# An antibody Fv against a helix-turn-helix regulator

The starting design is an antibody Fv that rests mainly on its heavy chain (HC), with support from its light chain (LC). Its target is a helix-turn-helix transcriptional regulator from Endozoicomonas atrinae, or possibly one domain of it. All structures here are modeled, and every effect on binding is a prediction drawn from them, not a measurement.

Target sequence: MITVKGNKYELDCLQVTPRQAEFIILLAEGHSQRQIAAMNGVSYQAVTARLSVVKEKLQANNAVEIVAICFAEGWMRKIQEETHG

Starting design: VH: QVQLVQSGAEVKETGESLNISCKVSGNPDDGKHISWVRQMPGNGLEWMGRILPSLNLINYRPSFQGHVTISADKSTSTAYLQWRSLKASDTAMYYCARSEEADDDGDPDVYFINIWGQGTMVTVSS VL: EIVMTQSPLTLPVTPGAPASISCRSSQSVVNDAGRNALDWYLQKPGQSPQLLIYLASKRYSGVPDRFSGSGSGTDFTLKISRVEAEDVGVYYCMQTLFGHDFGQGTRLEIK

Predicted structure:
Amino acid sequence: MITVKGNKYELDCLQVTPRQAEFIILLAEGHSQRQIAAMNGVSYQAVTARLSVVKEKLQANNAVEIVAICFAEGWMRKIQEETHG
Amino acid sequence: QVQLVQSGAEVKETGESLNISCKVSGNPDDGKHISWVRQMPGNGLEWMGRILPSLNLINYRPSFQGHVTISADKSTSTAYLQWRSLKASDTAMYYCARSEEADDDGDPDVYFINIWGQGTMVTVSS
Amino acid sequence: EIVMTQSPLTLPVTPGAPASISCRSSQSVVNDAGRNALDWYLQKPGQSPQLLIYLASKRYSGVPDRFSGSGSGTDFTLKISRVEAEDVGVYYCMQTLFGHDFGQGTRLEIK
Repeated sequence: MITVKGNKYELDCLQVTPRQAEFIILLAEGHSQRQIAAMNGVSYQAVTARLSVVKEKLQANNAVEIVAICFAEGWMRKIQEETHG
Repeated sequence: QVQLVQSGAEVKETGESLNISCKVSGNPDDGKHISWVRQMPGNGLEWMGRILPSLNLINYRPSFQGHVTISADKSTSTAYLQWRSLKASDTAMYYCARSEEADDDGDPDVYFINIWGQGTMVTVSS
Repeated sequence: EIVMTQSPLTLPVTPGAPASISCRSSQSVVNDAGRNALDWYLQKPGQSPQLLIYLASKRYSGVPDRFSGSGSGTDFTLKISRVEAEDVGVYYCMQTLFGHDFGQGTRLEIK
């Protein structure tokens, strides 16, 4: 089982792929979909298309519900220790 | 013309720490992953994990999690692979490699590794 | 982890003859867009690996057209229509859907 680690949250890839998990973590960390697009060097439409696939897979109504499902299922959690000063 | 330049060969003893580096030269940061790949003497390729340096998103092959640390310094365009305590079984060639998405029109979850560093040979004696 | 199994492990070939390498995955590598997340690499003696084929069947830039990839789901094949001396090395398949897993490698040799 692969776990993707961001700055604040980590997500177990049980139902989602590691690349999908990266996008979900960025949403959970407070980035807008336009910010995610710029940060990844892709179009806004590419981000929305990738998240639509996740919405369909998880039967979520929107991106907020994707994050809620990941926490509720226990796939996502807060990282115990911050590495910043 | 992106190039990956790795730090030089290392001869170490069991129990020592080690940090090897992979510097990305050329184009601006474009949100690409850097992977680390191990090749033990006489053996095949083994993916260890990857980092997306611009976003500090990291994942490991489960067998390597806790045994190595992958990190990056965005300001120097350098990725790192680190051991706190080397074992003789860590003797291997280590490659860094940059991945690229197969398509940027929304095709999910397809990456290929197209740019490889020259490798760093690590020899650990007891 | 997805186990990638290559066959054969050693492939001696007469120059100019065709070669075929099989790769089987322990589970489907089809992504949510319906594409095969499967790549092929060549590691020539003393060199870093180099990409040959991505998405099961697409040739990477600069790869000669004698190399072709096919297959879907769990079964994949790399073919070389006419083997040349420069093709000697170890060929690896790699899944790209859940991290990366390489096959054990197929050593192509000229006999």

Numbering is sequential along each chain, not by an antibody scheme. Binder residues carry HC or LC, and all others are the target's. CDR-H2 pairs with the target's N-terminal strand and lies against E22, I25, L26 and M39. CDR-H1 meets R19 and E22, while HC E101 in CDR-H3 forms salt bridges with R19 and R50. The light chain reaches T17, P18, Q20, V53 and K57.

Each mutant is built on, and compared with, the best design so far, called the parent sequence.

## CDR-H2 and the surface around M39

What happens with HC G31S/L55M and LC F98H? HC G31 grazes N40, HC L55 rests on L26 and M39, and LC F98 covers T17 and P18. The set is predicted to be harmless but no help, so the parent sequence stays. Serine settles against N40 and methionine keeps leucine's partners, while histidine makes only faint contact and HC D109 loses Q20. Small gains and losses may cancel.

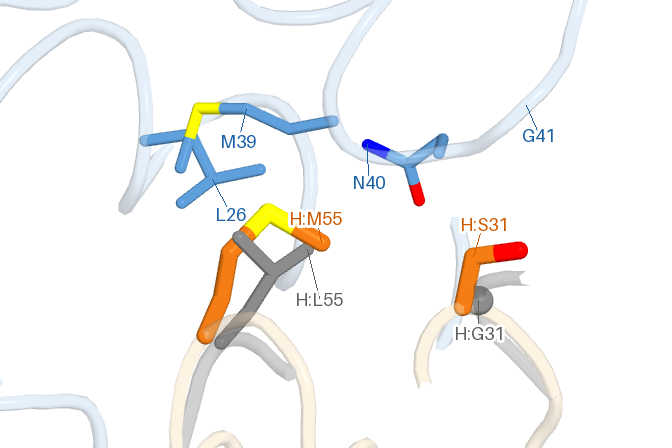
HC L55M and G31S near target L26, M39, N40 and G41, with old side chains gray, new ones orange and target residues blue. These views use one predicted model apiece and draw its polar contacts as dashes; some don't hold up in repeat predictions, and the text doesn't count them.

Suppose HC G31S/L55G comes with LC A37L instead? This removes the leucine lying on L26 and M39 and enlarges an alanine with no steady target contact. The mutant is expected to be a stronger binder, and it becomes the parent sequence. HC S31 again meets N40, HC G55 only skims the surface, and LC L37 stays off the target. Next door, HC S54 now lies against M39 and hydrogen bonds to its backbone, and the HC G106 backbone bonds to R50. Glycine may let CDR-H2 settle differently, though no one mutation can take the credit.

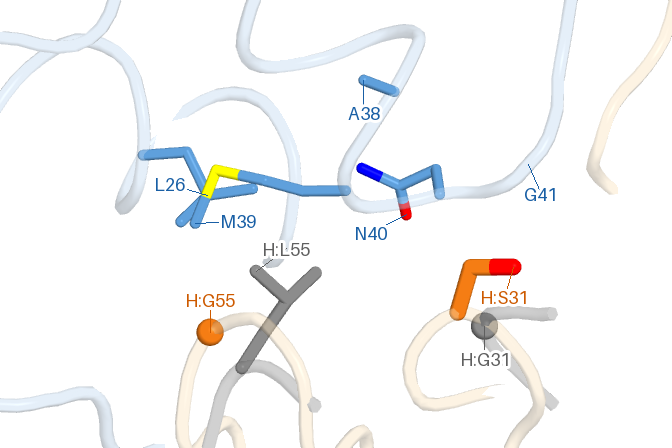
HC L55G and G31S beside target L26 and A38 through G41.

Is there room for HC N56Y/L57Y with LC A33Q? HC N56 hydrogen bonds to N7, HC L57 nestles against E22, I25 and L26, and LC A33 has no regular partner. The result is expected to be a much weaker binder. LC Q33 reaches V53, but the N7 bond goes, HC Y57 trades E22 and I25 for G6, and HC H33 no longer packs against E22. Two aromatic rings are probably too bulky for this spot.

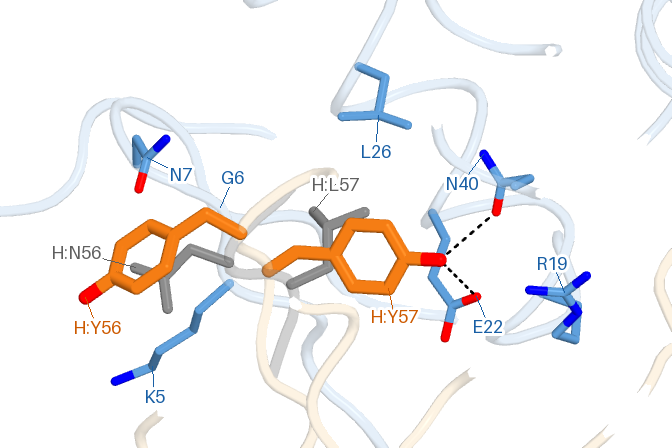
HC L57Y and N56Y among target K5, G6, N7, R19, E22, L26 and N40.

How do HC S54A and LC F98R fare? The serine bonds to the M39 backbone, and the phenylalanine covers T17 and P18. The pair is predicted to be harmless, without displacing the parent sequence. Alanine still touches M39 but cannot make the bond, and arginine merely brushes I2. Neither the hydroxyl nor the ring appears essential.

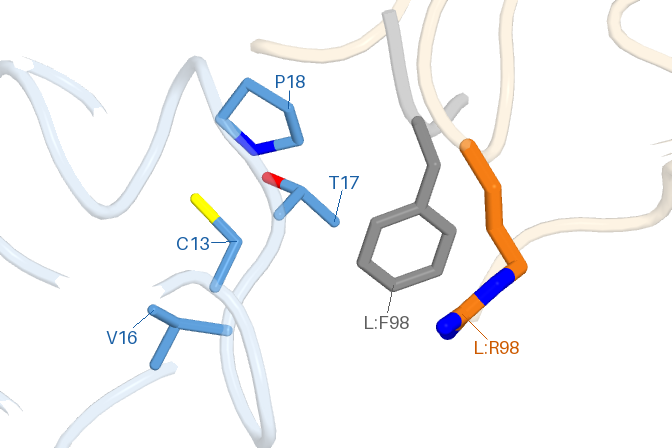
LC F98R near target C13, V16, T17 and P18.

What about HC S54T with LC L97Y? The same serine is replaced, along with a leucine that hardly reaches T17 and P18. Predicted binding is about unchanged, and neither mutation is kept. Threonine preserves both contacts with M39 and tyrosine leans on T17, but HC G106 loses its bond to R50, perhaps offsetting any gain.

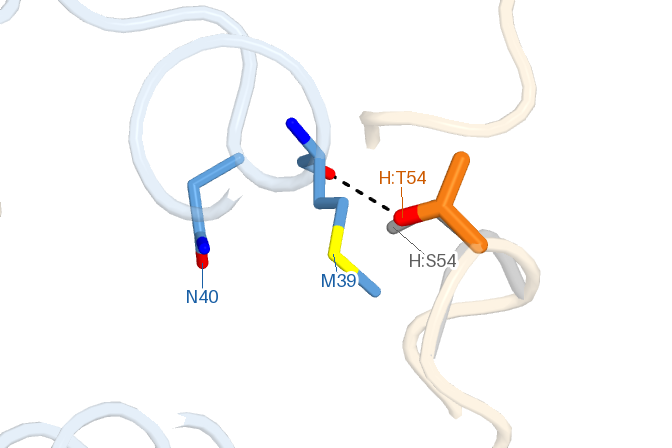
HC S54T next to target M39 and N40.

Do the modest swaps HC L52I/L57V and LC G99S matter? HC L52 lightly touches R19, E22, M39 and N40, HC L57 spans E22, I25 and L26, and LC G99 grazes I2 and P18. Together they are predicted to be very harmful. Isoleucine presses on E22, the shorter valine loses I25, and serine meets I2. HC H33 loses both its hydrogen bond and its packing with E22. Side chains that branch close to the backbone may disturb the fit around that glutamate.

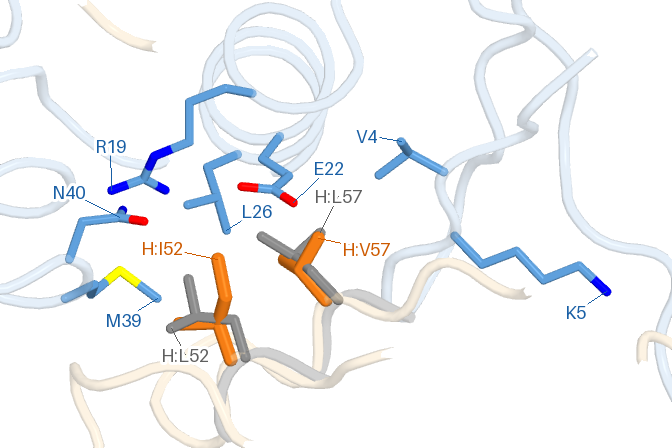
HC L57V and L52I with target V4, K5, R19, E22, L26, M39 and N40.

## CDR-H1, CDR-H3 and the light-chain edge

What if one acid is added and another removed, with HC S31D and LC D32N? HC S31 sits on N40, while LC D32 bonds to Q20, touches V53 and forms a salt bridge with K57. This mutant is expected to be a weaker binder. HC D31 extends to G41, but LC N32 retains only a faint touch on K57. Asparagine has aspartate's shape without its charge, so the lost salt bridge is a plausible cause.

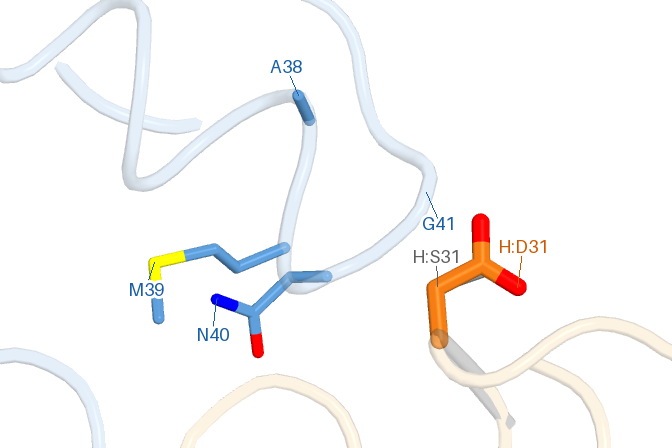
HC S31D beside target A38, M39, N40 and G41.

Does the same hold for HC D105L, paired with LC G99S? This aspartate only skims S43 and A46, and the glycine skims I2 and P18. Here the change is predicted to be harmless, and the parent sequence stands. Leucine finds no lasting partner, while LC S99 and HC P62 both meet I2. An acid without a salt bridge seems easier to spare. The tolerance of LC G99S also points to the HC mutations as the trouble in the previous mutant.

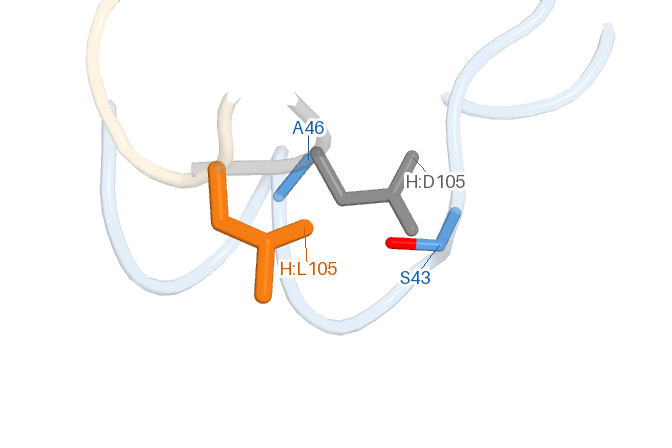
HC D105L near target S43 and A46.

Where does HC S31K/S54G lead? These serines hold neighboring residues, N40 and M39 respectively. A weaker binder is expected. Lysine spreads over M39, N40 and G41, but glycine gives up the hydrogen bond and nearly all contact with M39. Since HC S54A was tolerated, the lost packing or the long, charged lysine is a likelier cause than the lost bond.

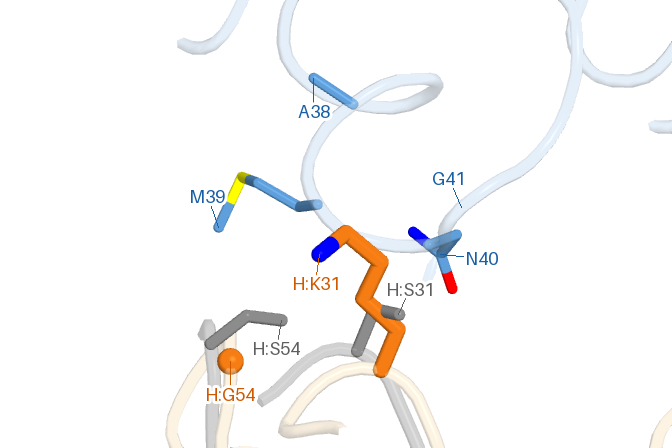
HC S31K and S54G along target A38 through G41.

What follows from HC H33D/S54F/P108Q? HC H33 touches R19 and bonds to E22, and HC S54 holds M39. HC P108 lies against R19, F23 and R50, with its backbone bonded to R19. The combination is predicted to be harmful. Aspartate forms a salt bridge with R19 but abandons E22, phenylalanine reaches L26, H31 and M39, and glutamine loses F23 and the backbone bond. HC E101 loses its own bridge to R19, and HC R50 ends up near that like charge. The new salt bridge seems to come at the expense of the existing network.

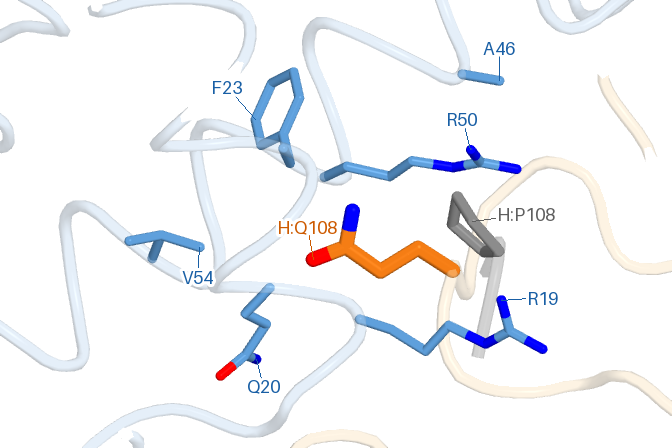
HC P108Q among target R19, Q20, F23, A46, R50 and V54.

What does LC F98R do alongside HC V110A? The phenylalanine covers T17 and P18, and the valine, in CDR-H3, has no steady contact with the target. The pair is predicted to be helpful and is carried forward as the new parent sequence. HC A110 also stays clear of the target, and LC R98 only brushes I2, C13 and L14. Elsewhere, HC D104 gains hydrogen bonds to the side chain and backbone of S43, while HC G106 releases R50. LC F98R brought no gain with HC S54A, so the smaller alanine may be letting CDR-H3 reposition, although it is never tested alone.

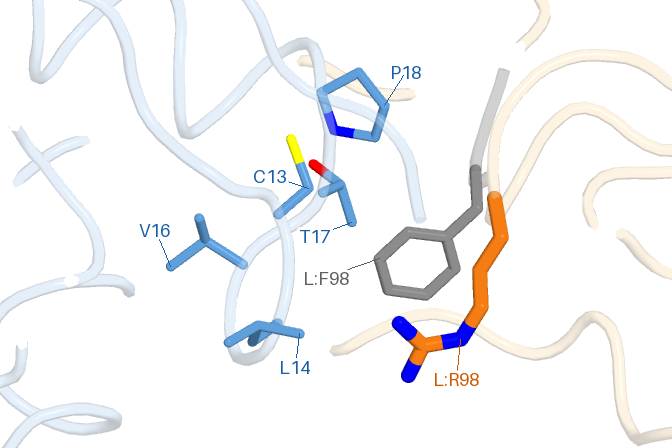
LC F98R beside target C13, L14, V16, T17 and P18.

## The N-terminal strand and the R19 and E22 helix

How does this parent sequence take HC L52I/I58V? HC L52 sits loosely by R19, E22, M39 and N40, and HC I58 pairs backbone to backbone with K5. The mutant is expected to be a weaker binder. Valine keeps the pairing and adds packing on K5, while isoleucine again presses on E22. In CDR-H3, HC D104 loses its bonds to S43 and HC D103 its backbone bond to R50. With the strand pairing intact, HC L52I is the likelier culprit.

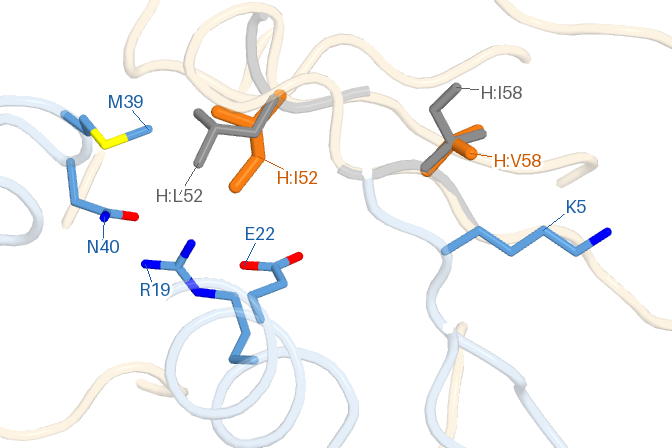
HC I58V and L52I near target K5, R19, E22, M39 and N40.

What comes of HC S31G/H33Y? It removes the serine on N40 and the histidine that spans R19 and E22. The predicted harm is large. Glycine makes a backbone bond with M39 and tyrosine still bonds to E22, but the packing on R19 disappears, and CDR-H3 loses several contacts with V42, S43 and R50. The starting design also had this glycine and scored below the parent sequence, so both mutations may contribute. Bonding to E22 alone does not appear to replace the histidine.

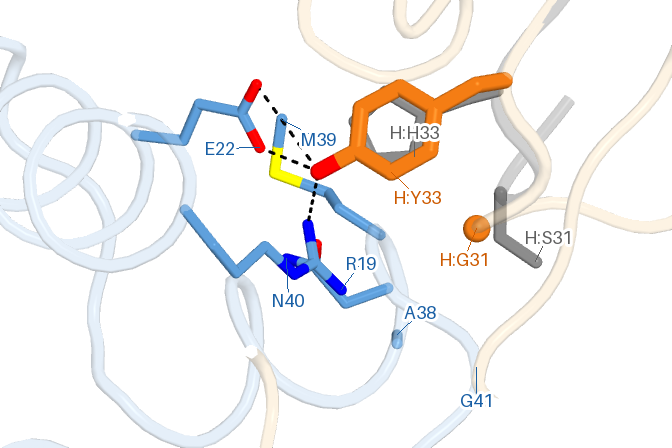
HC H33Y and S31G with target R19, E22 and A38 through G41.

What about HC S31Q/I58V with LC D32E? The old residues hold N40, K5, and the group of Q20, V53 and K57, respectively. The set is predicted to be harmful. Locally, nothing is missing: glutamine adds a bond to the A38 backbone, valine keeps K5, and glutamate keeps all of aspartate's contacts. Yet HC D103 and HC D104 lose their bonds to R50 and S43. The longer side chains may shift the Fv enough to loosen CDR-H3.

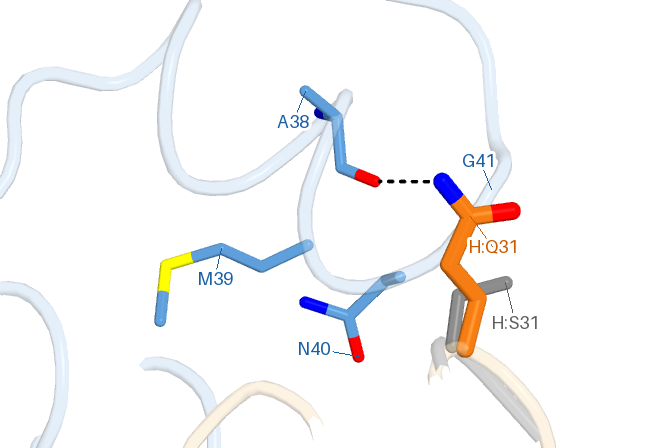
HC S31Q against target A38, M39, N40 and G41.

How much changes with HC S31T/D109S and LC R98I? HC S31 touches N40, HC D109 bonds to T17, and LC R98 brushes I2, C13 and L14. Expected binding is much the same, so the parent sequence remains. Threonine covers M39 through G41, serine leaves T17, and isoleucine makes only light contact. CDR-H3 also loses contacts with V42, S43 and R50. The contacts do not explain the lack of a penalty, which cautions against blaming those losses alone in other mutants.

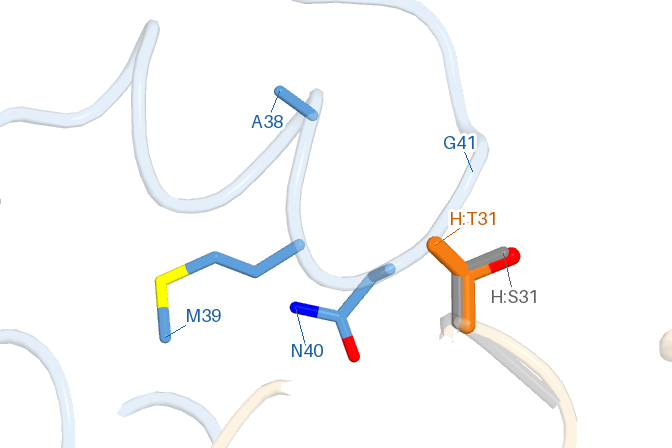
HC S31T alongside target A38 through G41.

What happens at the strand with HC N56A/I58V? The asparagine bonds to N7 and the isoleucine pairs with K5. Both together are predicted to be harmless, though neither is adopted. Alanine drops the N7 bond, and valine keeps the backbone pairing, which needs no particular side chain. The N7 bond thus looks optional, and the earlier losses involving HC I58V probably came from its companions.

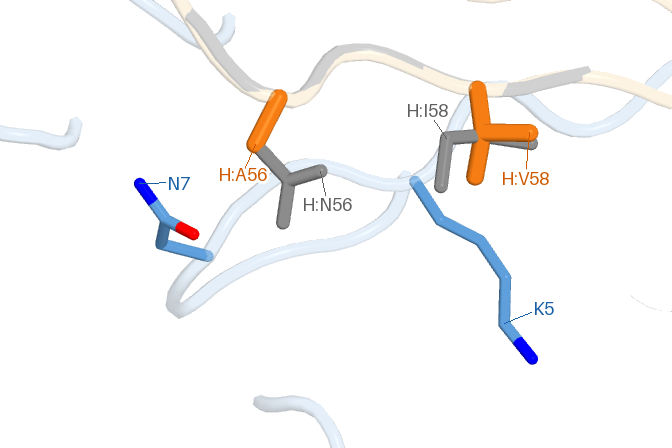
HC I58V and N56A by target K5 and N7.

## The contacts around R50

How does HC H33N/S54Y/P108H compare? It replaces the histidine on R19 and E22, the serine on M39, and the proline against R19, F23 and R50. The outcome is an expected weaker binder. Tyrosine bonds to target H31 and HC H108 bonds to R50, but F23 is let go, and asparagine scarcely reaches R19 or E22. HC D103 and HC D104 lose bonds too. New hydrogen bonds apparently fail to make up for a looser center.

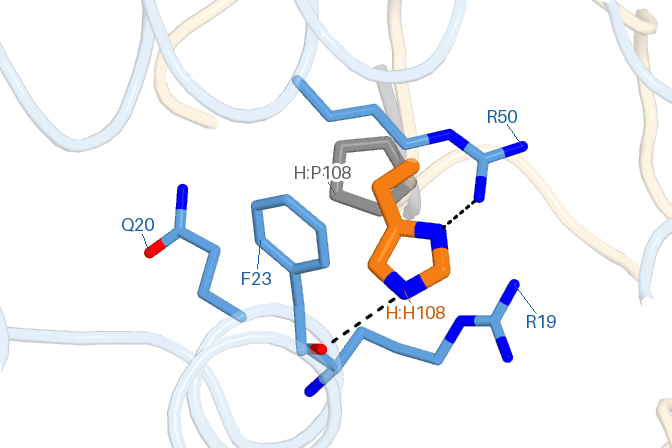
HC P108H among target R19, Q20, F23 and R50.

And HC D104E with LC D32I? The first aspartate bonds twice to S43, and the second engages Q20, V53 and K57. These mutations are predicted to be harmful. Glutamate leaves S43 and bonds to R50 through its backbone, while HC D105 takes up a bond to S43. Isoleucine keeps only V53. With S43 partly compensated, the uncompensated loss of the polar contacts to Q20 and K57 may matter more.

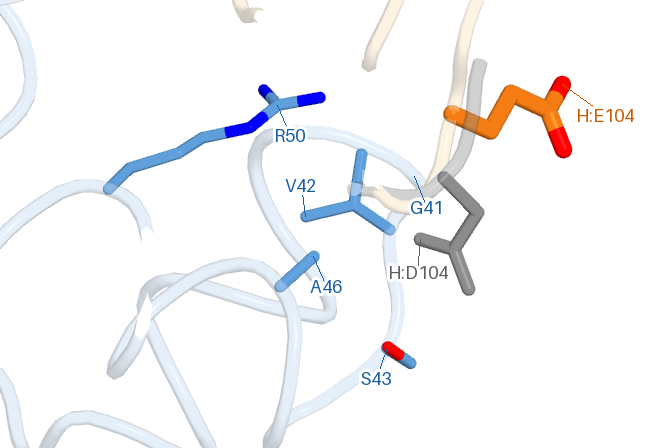
HC D104E near target G41, V42, S43, A46 and R50.

## What this target wants from a binder

The best design overall carries HC G31S/L55G/V110A and LC A37L/F98R. It is expected to be a much stronger binder than the starting design, and its interface is modeled with confidence.

Final design: VH: QVQLVQSGAEVKETGESLNISCKVSGNPDDSKHISWVRQMPGNGLEWMGRILPSGNLINYRPSFQGHVTISADKSTSTAYLQWRSLKASDTAMYYCARSEEADDDGDPDAYFINIWGQGTMVTVSS VL: EIVMTQSPLTLPVTPGAPASISCRSSQSVVNDAGRNLLDWYLQKPGQSPQLLIYLASKRYSGVPDRFSGSGSGTDFTLKISRVEAEDVGVYYCMQTLRGHDFGQGTRLEIK

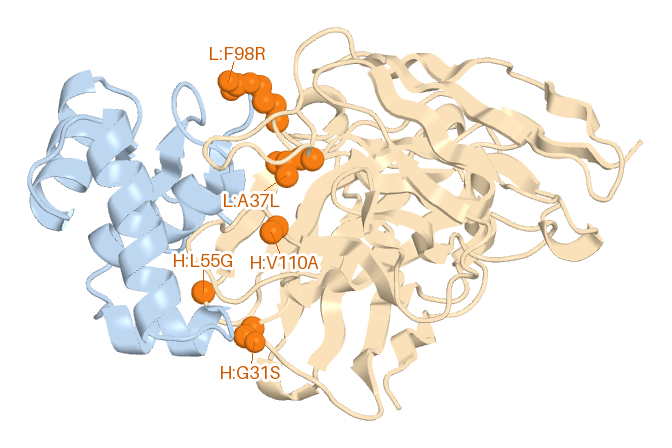
The whole final complex, with the target pale blue, the binder pale orange and side chains that differ from the start as orange spheres.

Because the mutations came in groups, preferences at single positions are inferences. The predictions favor a center built around R19 and E22: histidine at HC 33 touching both, HC R50 paired with E22, and HC E101 bridging to R19 and target R50. Leucine suits HC 57, where it covers E22, I25 and L26, and also HC 52. Proline at HC 108 supplies a nonpolar face for F23. Every mutant that changes HC 33, 52, 57 or 108 is predicted to bind more weakly.

At the edges, the predictions favor aspartate at LC 32 for Q20 and K57, aspartate at HC 104 for S43, and backbone pairing between HC 58 and K5. Small side chains suit the M39 and N40 surface: serine or threonine at HC 31, and serine, threonine or alanine at HC 54. Glycine at HC 55 and alanine at HC 110 accompany the predicted gains, perhaps by letting their loops settle. HC 105 and LC 98 appear permissive.

The changes to avoid are aromatic bulk at HC 56 and 57, branching near the backbone at HC 52 and 57, long or charged side chains at HC 31, and loss of the acid facing K57. In these models, an added contact is seldom worth disturbing the fit around R19 and E22.